# Editing a minibinder against a glutamine amidotransferase domain

Target, a glutamine amidotransferase domain-containing protein from Pseudomonadota: MGICLGAQLIATTLGGEVYQGHVKEIGWSRLTITSQGLASPLKHLEHVHVLHWHGDTFDLPESSKRLAGSIYYPNQAFAVGLNILALQFHVEVDPKSLERWLIGHATELNQAKIDILKLRQENVLYGQALLDKAKLLLRDWLNQLIPV

Starting binder, a 93-residue minibinder: SESIIERLLELVDEGNYSGVADLFKVAFRQNLKSIDDELPDQLAEVFRKSLESINNKPERLRFLREFTQVFRELAKDQNDDVLDFLLEFMSRI

Predicted starting complex, target first:
């Protein structure tokens, strides 16, 4: 399983392209989960908000299954068989780490016109529920792994 | 922990990716037993280097599939401490 930059690494490794998207996607939102996504461990994220923080996106590798998109980008999650899962969004967000990201990326956030107060408020609202569902997702993913 | 990272890098340079996966299992078990905040970052770097050094797609897929079995074996108990560690490691790769 790769998360954010890890998902982009997996995509390029498997022959997909990573490129700069048309908009920086930063904030809390729900995913648009595909029917294949609902049949996967990603089903646990159906009713939670996830944290987006990316300006790049990717094409799907050959033989992959698209599991989710966002309002800005159709490719937010993919799987290759049962053993490989890639997530462009964040599923583990520690409140202290969020504050460091807000401070360290203030210029990026201002250029993208991001409401920093809203990001903090939504992390309080959505962060724990996301973490709880991410653990269920990880448990299901680990249970579906097949020997190679 | 530093010696295990050096051995991992040797295995990467040798192209022994099956050995990389096996030694990752040992390294993860050591991290679960000790508090070493830098080890997850070092292991993530070795994983990225391993994946980037493989020159063909079938071998990359085999490495990814083989490596996920390391996680499966480590997470047999599926307690919260193991899941927390795996989520943190996965967020760094």
């Amino acid at each position: 399983m790769g998360i954010c930059l890890g998902a982009q690494l997996i995509a390029t490794t498997l022959g997909g392209e990573v490129y700069q998207g048309h908009v920086k996607e930063i904030g809390w939102s729900r995913l648009t989960i595909t029917s294949q996504g609902l049949a996967s461990p990603l089903k646990h994220l159906e009713h939670v908000h996830v944290l987006h923080w990316h300006g790049d996106t990717f094409d799907l590798p050959e033989s992959s299954k698209r599991l989710a998109g966002s309002i800005y980008y159709p490719n937010q999650a993919f799987a290759v068989g049962l053993n490989i899962l890639a997530l462009q969004f964040h599923v583990e967000v520690d409140p202290k780490s969020l504050e460091r990201w807000l401070i360290g990326h203030a210029t990026e956030l201002n250029q993208a016109k991001i409401d920093i107060l809203k990001l903090r408020q939504e992390n309080v609202l959505y962060g724990q529920a996301l973490l709880d569902k991410a653990k269920l997702l990880l448990r299901d993913w680990l249970n579906q792994l097949i020997p190679v | 922990s530093e010696s295990i990272i050096e051995r991992l890098l040797e295995l990467v340079d040798e192209g022994n990716y099956s050995g990389v996966a096996d030694l990752f299992k040992v390294a993860f078990r050591q991290n679960l037993k000790s508090i070493d905040d830098e080890l997850p970052d070092q292991l993530a770097e070795v994983f990225r280097k391993s994946l980037e050094s493989i020159n063909n797609k079938p071998e990359r897929l085999r490495f990814l599939r083989e490596f996920t079995q390391v996680f499966r074996e480590l997470a047999k108990d599926q307690n919260d401490d193991v899941l927390d560690f795996l989520l943190e490691f996965m967020s760094r790769i």

The site includes a hydrophobic stretch of target helix (L138, W141, L142) with basic K135 and R139 alongside. Near it lie the target's N83 and C-terminal tail (L145 to V148), and its N-terminal residues from M1 to L14. The binder covers this surface mainly with helices 4 and 5, with some help from helix 3.

All structures and binding effects here, however plausible, are computed and not measured. Each round modifies the incumbent, meaning the best design so far, and is compared with it.

## Round 1: M90A

Binder M90, in helix 5, packs against target M1, I3, L138 and W141. In the M90A variant, predicted recognition of the target is intact, and the starting design remains the incumbent.

Alanine loses L138 and W141 but keeps M1 and I3, forming a backbone hydrogen bond with the latter. Binder S91 also reaches I3, while binder I93 loses its backbone bond to target G6. The long side chain looks dispensable.

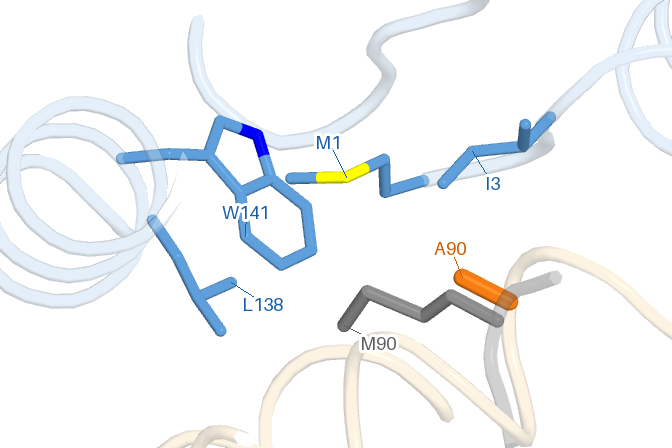
M90A beside target M1, I3, L138 and W141, with the old side chain gray, the new one orange and target residues blue. Dashes in these pictures mark polar contacts in a single prediction; only those that persist from model to model count as bonds in the text.

## Round 2: E52D and D80E

Binder E52, in helix 3, has no steady target contact, and D80, in helix 5, only grazes target K135 and R139. With both changes in place, the binder is predicted to match the incumbent, so neither is kept.

D52 just brushes target L9. The longer E80 forms salt bridges with K135 and R139, but binder Q78 loses its backbone hydrogen bond to R139. Exposed salt bridges often yield little because water competes for the charges, which may apply here.

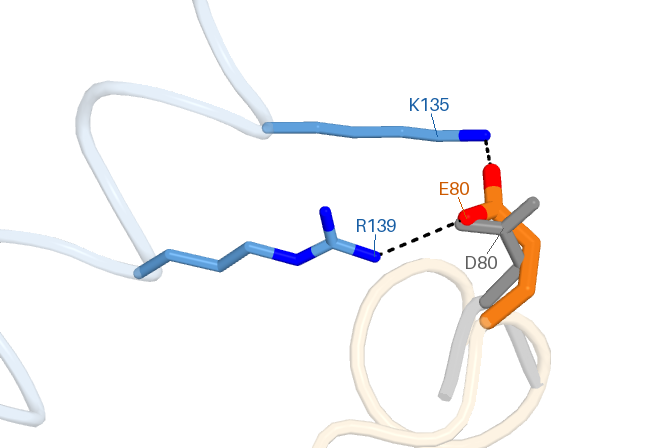
D80E with target K135 and R139.

## Round 3: E88F

Binder E88, in helix 5, makes marginal contact with target E92. In silico, the E88F variant's affinity is on par with the incumbent's, and the change is dropped.

The ring packs against E92, and the backbone bond from binder I93 to target G6 disappears. An acidic neighbor probably offers phenylalanine little hydrophobic burial.

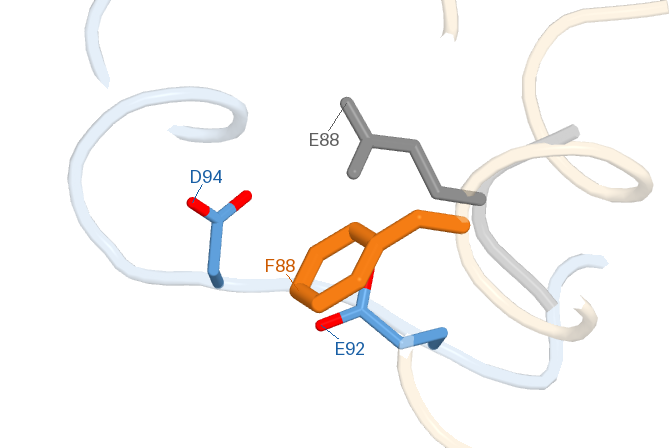
E88F near target E92 and D94.

## Round 4: L83R

Binder L83, in helix 5, rests against target L138 and R139. The likely effect of L83R is that binding gets much weaker, so leucine stays.

The variant has no reliably modelled binding pose, leaving no new contacts to interpret. Presumably arginine is a poor partner for hydrophobic L138 and is also repelled by the target's K135 and R139.

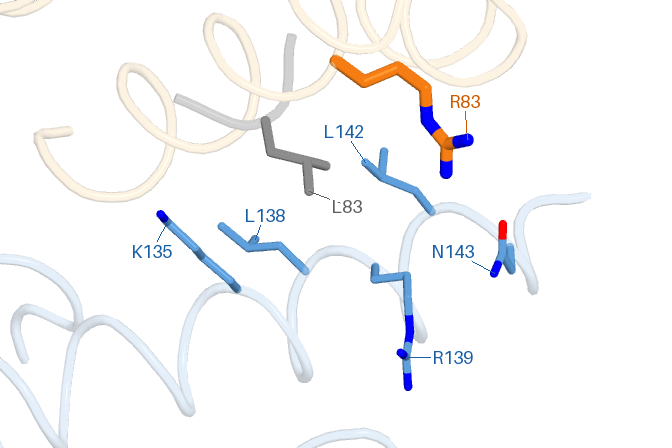
L83R amid target K135, L138, R139, L142 and N143.

## Round 5: R65S

Binder R65, in helix 4, packs against V148 at the target's C-terminus. With R65S, predicted binding goes up, and this variant becomes the incumbent.

Serine still touches V148. Binder R72 gains a hydrogen bond to the backbone of target L145, binder M90 forms a backbone bond with target I3, and binder S91 meets target E92. The I93 bond to target G6 is lost. Removing a bulky side chain may let the helices settle more comfortably.

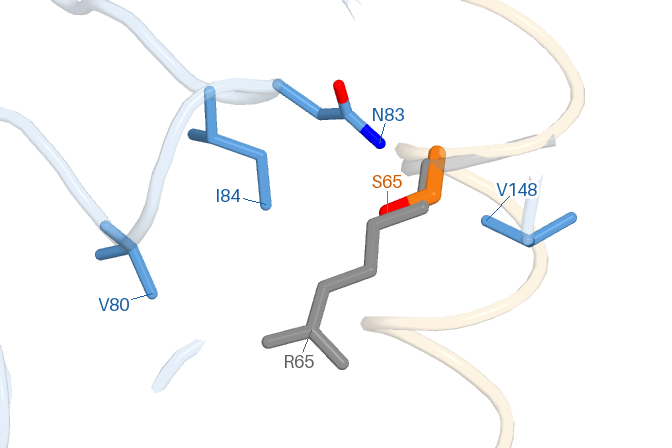
R65S with target V80, N83, I84 and V148.

## Round 6: T68A

Binder T68, in helix 4, packs against target N83, W141 and L145 and hydrogen-bonds to the N83 backbone. In the T68A variant, predicted recognition of the target is far better, and the change is carried forward.

Alanine keeps W141 and L145, while binder S65 now hydrogen-bonds to N83. Binder R62 reaches target V148, and binder L64 reaches target I10. There are losses too: binder F71 and M90 leave W141, and Q78 loses its bond to target N143. My reading is that threonine's branched side chain crowds this spot, and relieving that is worth more than its hydrogen bond.

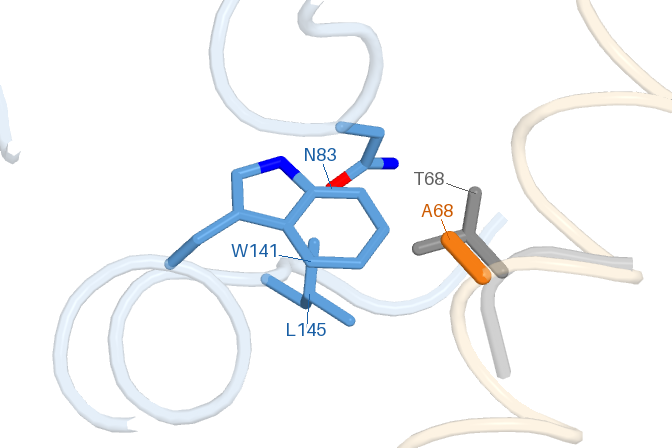
T68A against target N83, W141 and L145.

## Round 7: R72F and Q78W

Binder R72, in helix 4, packs on target L142 and L145 and hydrogen-bonds to their backbones. Binder Q78, in the following loop, packs on and hydrogen-bonds to target R139. With R72F and Q78W in place, the binder is expected to underperform the incumbent, and both are discarded.

F72 touches only L142, while W78 lies against R139, L142 and N143. The original hydrogen bonds are gone. Binder D80 also loses a salt bridge to R139, L83 loses its packing there, and R62 leaves target V148. Aromatic bulk seems a poor trade for these polar contacts, though neither change can be blamed individually.

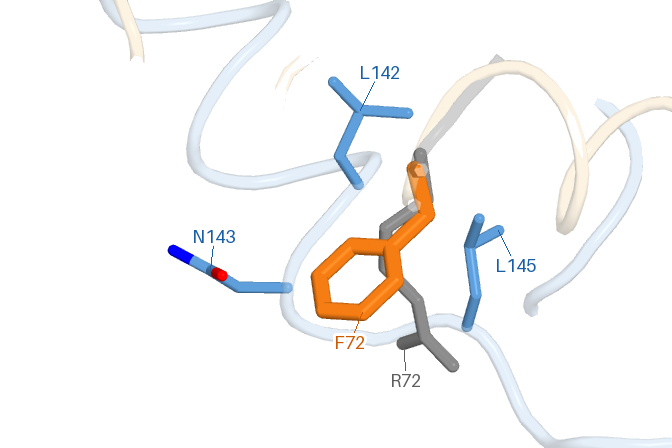
R72F beside target L142, N143 and L145.

## Round 8: R48S and L87F

Binder R48, in helix 3, packs against target L9, and binder L87, in helix 5, against target L138. In silico, the double variant's affinity declines relative to the incumbent's, so neither change survives.

S48 hardly reaches L9, whereas F87 spreads across target I3, V91, E92, A134, K135 and L138. Binder F71 regains target W141, and I93 regains its bond to target G6. A broader footprint does not guarantee a better fit: the ring may crowd its surroundings, the L9 contact may matter, or both.

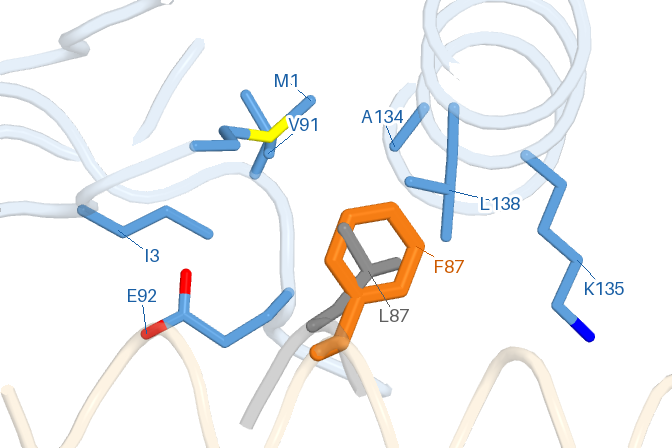
L87F among target M1, I3, V91, E92, A134, K135 and L138.

## Round 9: M90A

In the present incumbent, binder M90 packs on target M1, I3 and L138 and has a backbone hydrogen bond with I3. The likely effect of M90A is that binding gets neither stronger nor weaker, and methionine is retained.

Alanine preserves everything but the L138 contact, while binder S65 slips off target V148. The backbone bond needs no particular side chain, which may explain the tolerance.

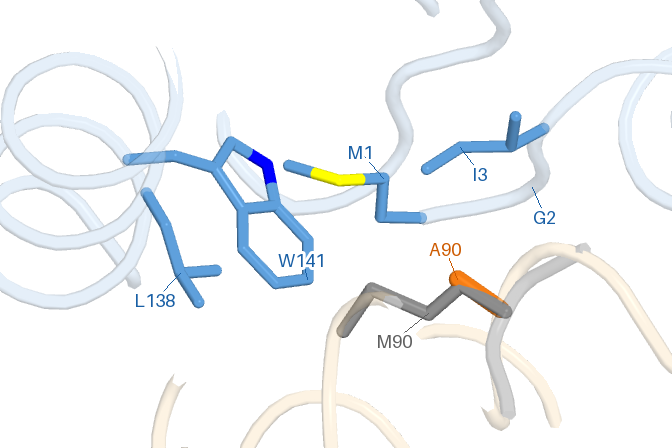
M90A with target M1, G2, I3, L138 and W141.

## Round 10: F71M

Binder F71, in helix 4, only skims target W141 and L142. With F71M, predicted binding stays put, and so does the incumbent.

Methionine keeps just a faint contact with L142. Either hydrophobic residue seems adequate at a position so loosely engaged.

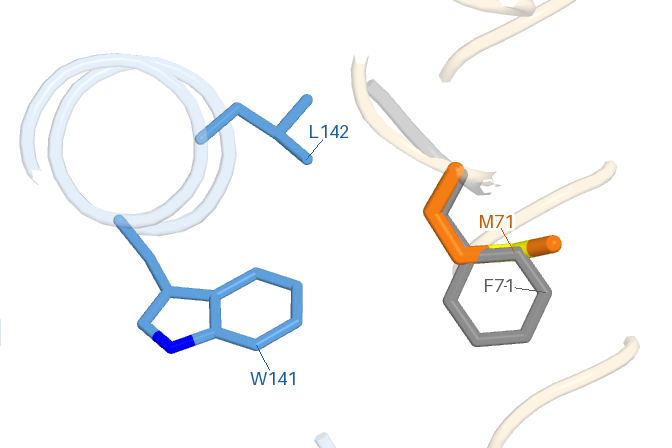
F71M near target W141 and L142.

## Round 11: F67M

Binder F67, also in helix 4, makes no consistent contact with the target. In the F67M variant, predicted recognition of the target is better, making it the new incumbent.

M67 has no steady target contact either, but binder F71 and M90 both return to target W141. The effect appears indirect, perhaps through flexible methionine adjusting the binder's internal packing. The contacts alone do not establish the cause.

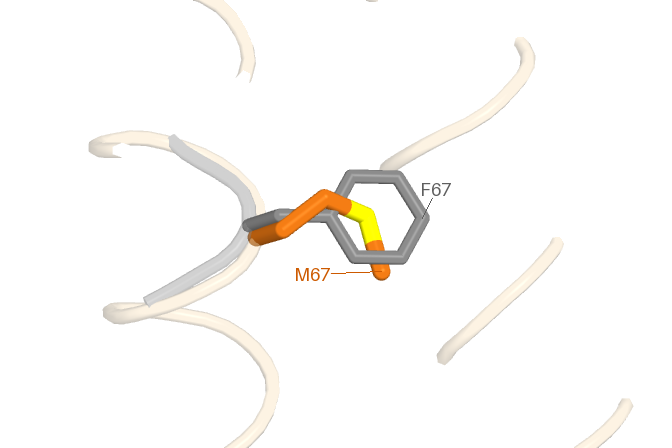
F67M, with no target residue close enough to be drawn.

## Round 12: L61I and D84Q

Binder L61, in helix 4, packs on target L14, and binder D84, in helix 5, forms a salt bridge with target K135. With L61I and D84Q in place, the binder is predicted to outperform the incumbent, and both are carried forward.

I61 switches to target I84. Q84 gives up the salt bridge, instead packing on target L131 and K135 and hydrogen-bonding to the backbone of target E92. Binder F71 and M90 leave W141 again. Glutamine's extra reach may suit this partly hydrophobic patch, but the credit belongs to the pair.

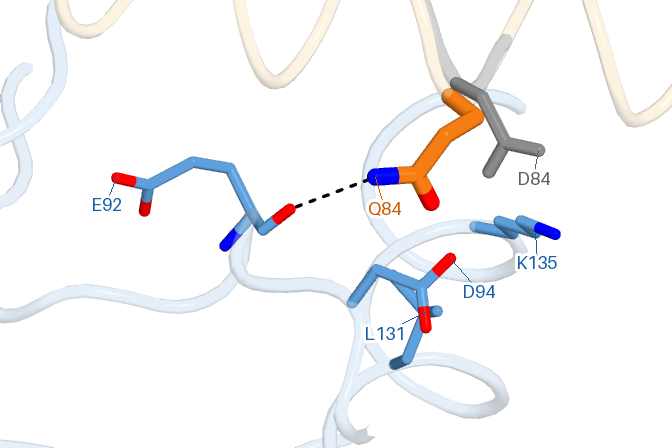
D84Q with target E92, D94, L131 and K135.

## Round 13: A68V

Binder A68 sits against target W141 and L145. In silico, the A68V variant's affinity falls far below the incumbent's, so alanine stays.

Valine touches target N83 and L145 but loses W141. Binder A75 and Q78 gain contacts with target L142 and N143, respectively. However, binder R48, L51 and K57 lose theirs with target L9, T13 and E62, and binder E88 approaches the like-charged target E92. Valine is branched like threonine, and both fare much worse than alanine, suggesting that space is the constraint here.

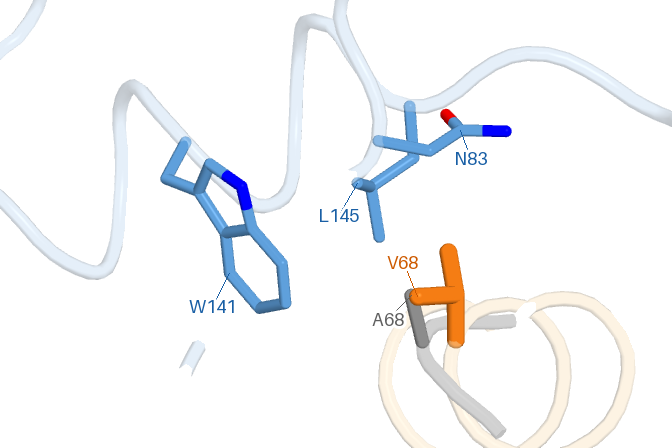
A68V against target N83, W141 and L145.

## Round 14: F71M and M90A

Binder F71 now grazes only target L142. Binder M90 packs on target M1, I3 and L138, with its backbone bonded to I3. The likely effect of changing both is that binding holds level, and neither change is adopted.

M71 still grazes L142, and A90 gives up only L138. This agrees with the tolerance each change shows alone.

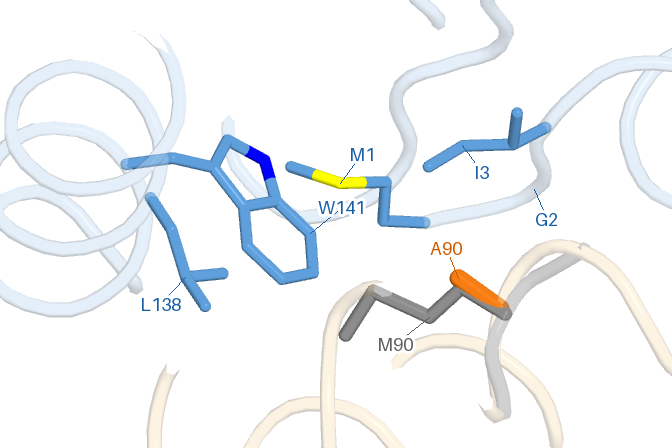
M90A in the double variant, with target M1, G2, I3, L138 and W141.

## Round 15: M90A

Binder M90 starts from those same contacts with target M1, I3 and L138. With M90A alone, predicted binding is essentially unchanged, and the incumbent stands.

Alanine again keeps M1, I3 and the backbone bond, while binder R72 loses its hydrogen bond to the backbone of target L142. Reaching L138 from position 90 apparently adds little.

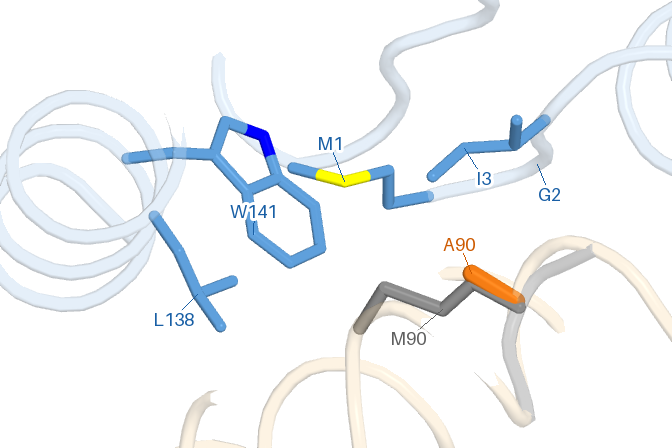
M90A beside target M1, G2, I3, L138 and W141.

## The final design and what this target wants

The best design carries L61I, R65S, F67M, T68A and D84Q. It is predicted to bind far better than the start, and its interface is modelled with confidence.

Final sequence: SESIIERLLELVDEGNYSGVADLFKVAFRQNLKSIDDELPDQLAEVFRKSLESINNKPERIRFLSEMAQVFRELAKDQNDDVLQFLLEFMSRI

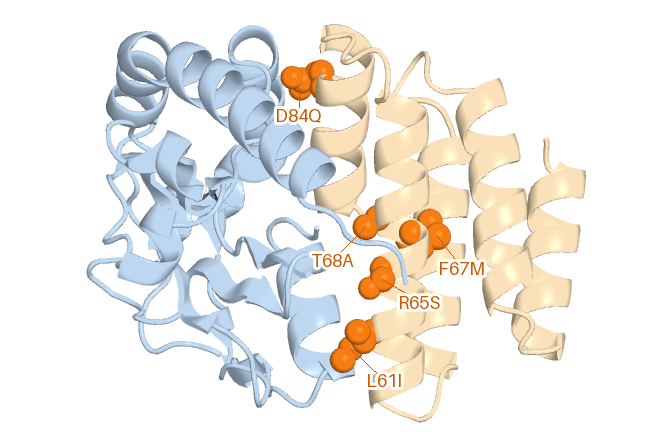
The whole final complex, with the target pale blue, the binder pale orange and side chains that differ from the start as orange spheres.

The predictions favor small side chains where helix 4 meets the target: alanine at binder position 68, against target W141 and L145, and serine at 65, beside target N83. Behind that face, they prefer methionine to phenylalanine at 67.

On helix 5, they favor leucine at binder position 83, against target L138, and support keeping L87 beside it. Binder R72 and Q78 supply hydrogen bonds to the target's last helix and tail, and R48 packs on target L9. Hydrophobic I61 and neutral, polar Q84 are favored together. The evidence for 48, 61, 72, 78, 84 and 87 comes only from paired changes.

Binder positions 71, 88 and 90 tolerate the substitutions tried, as do 52 and 80 together. The predictions argue most strongly against a branched side chain at 68 or arginine at 83, and also against the aromatic pair at 72 and 78 or combining R48S with L87F.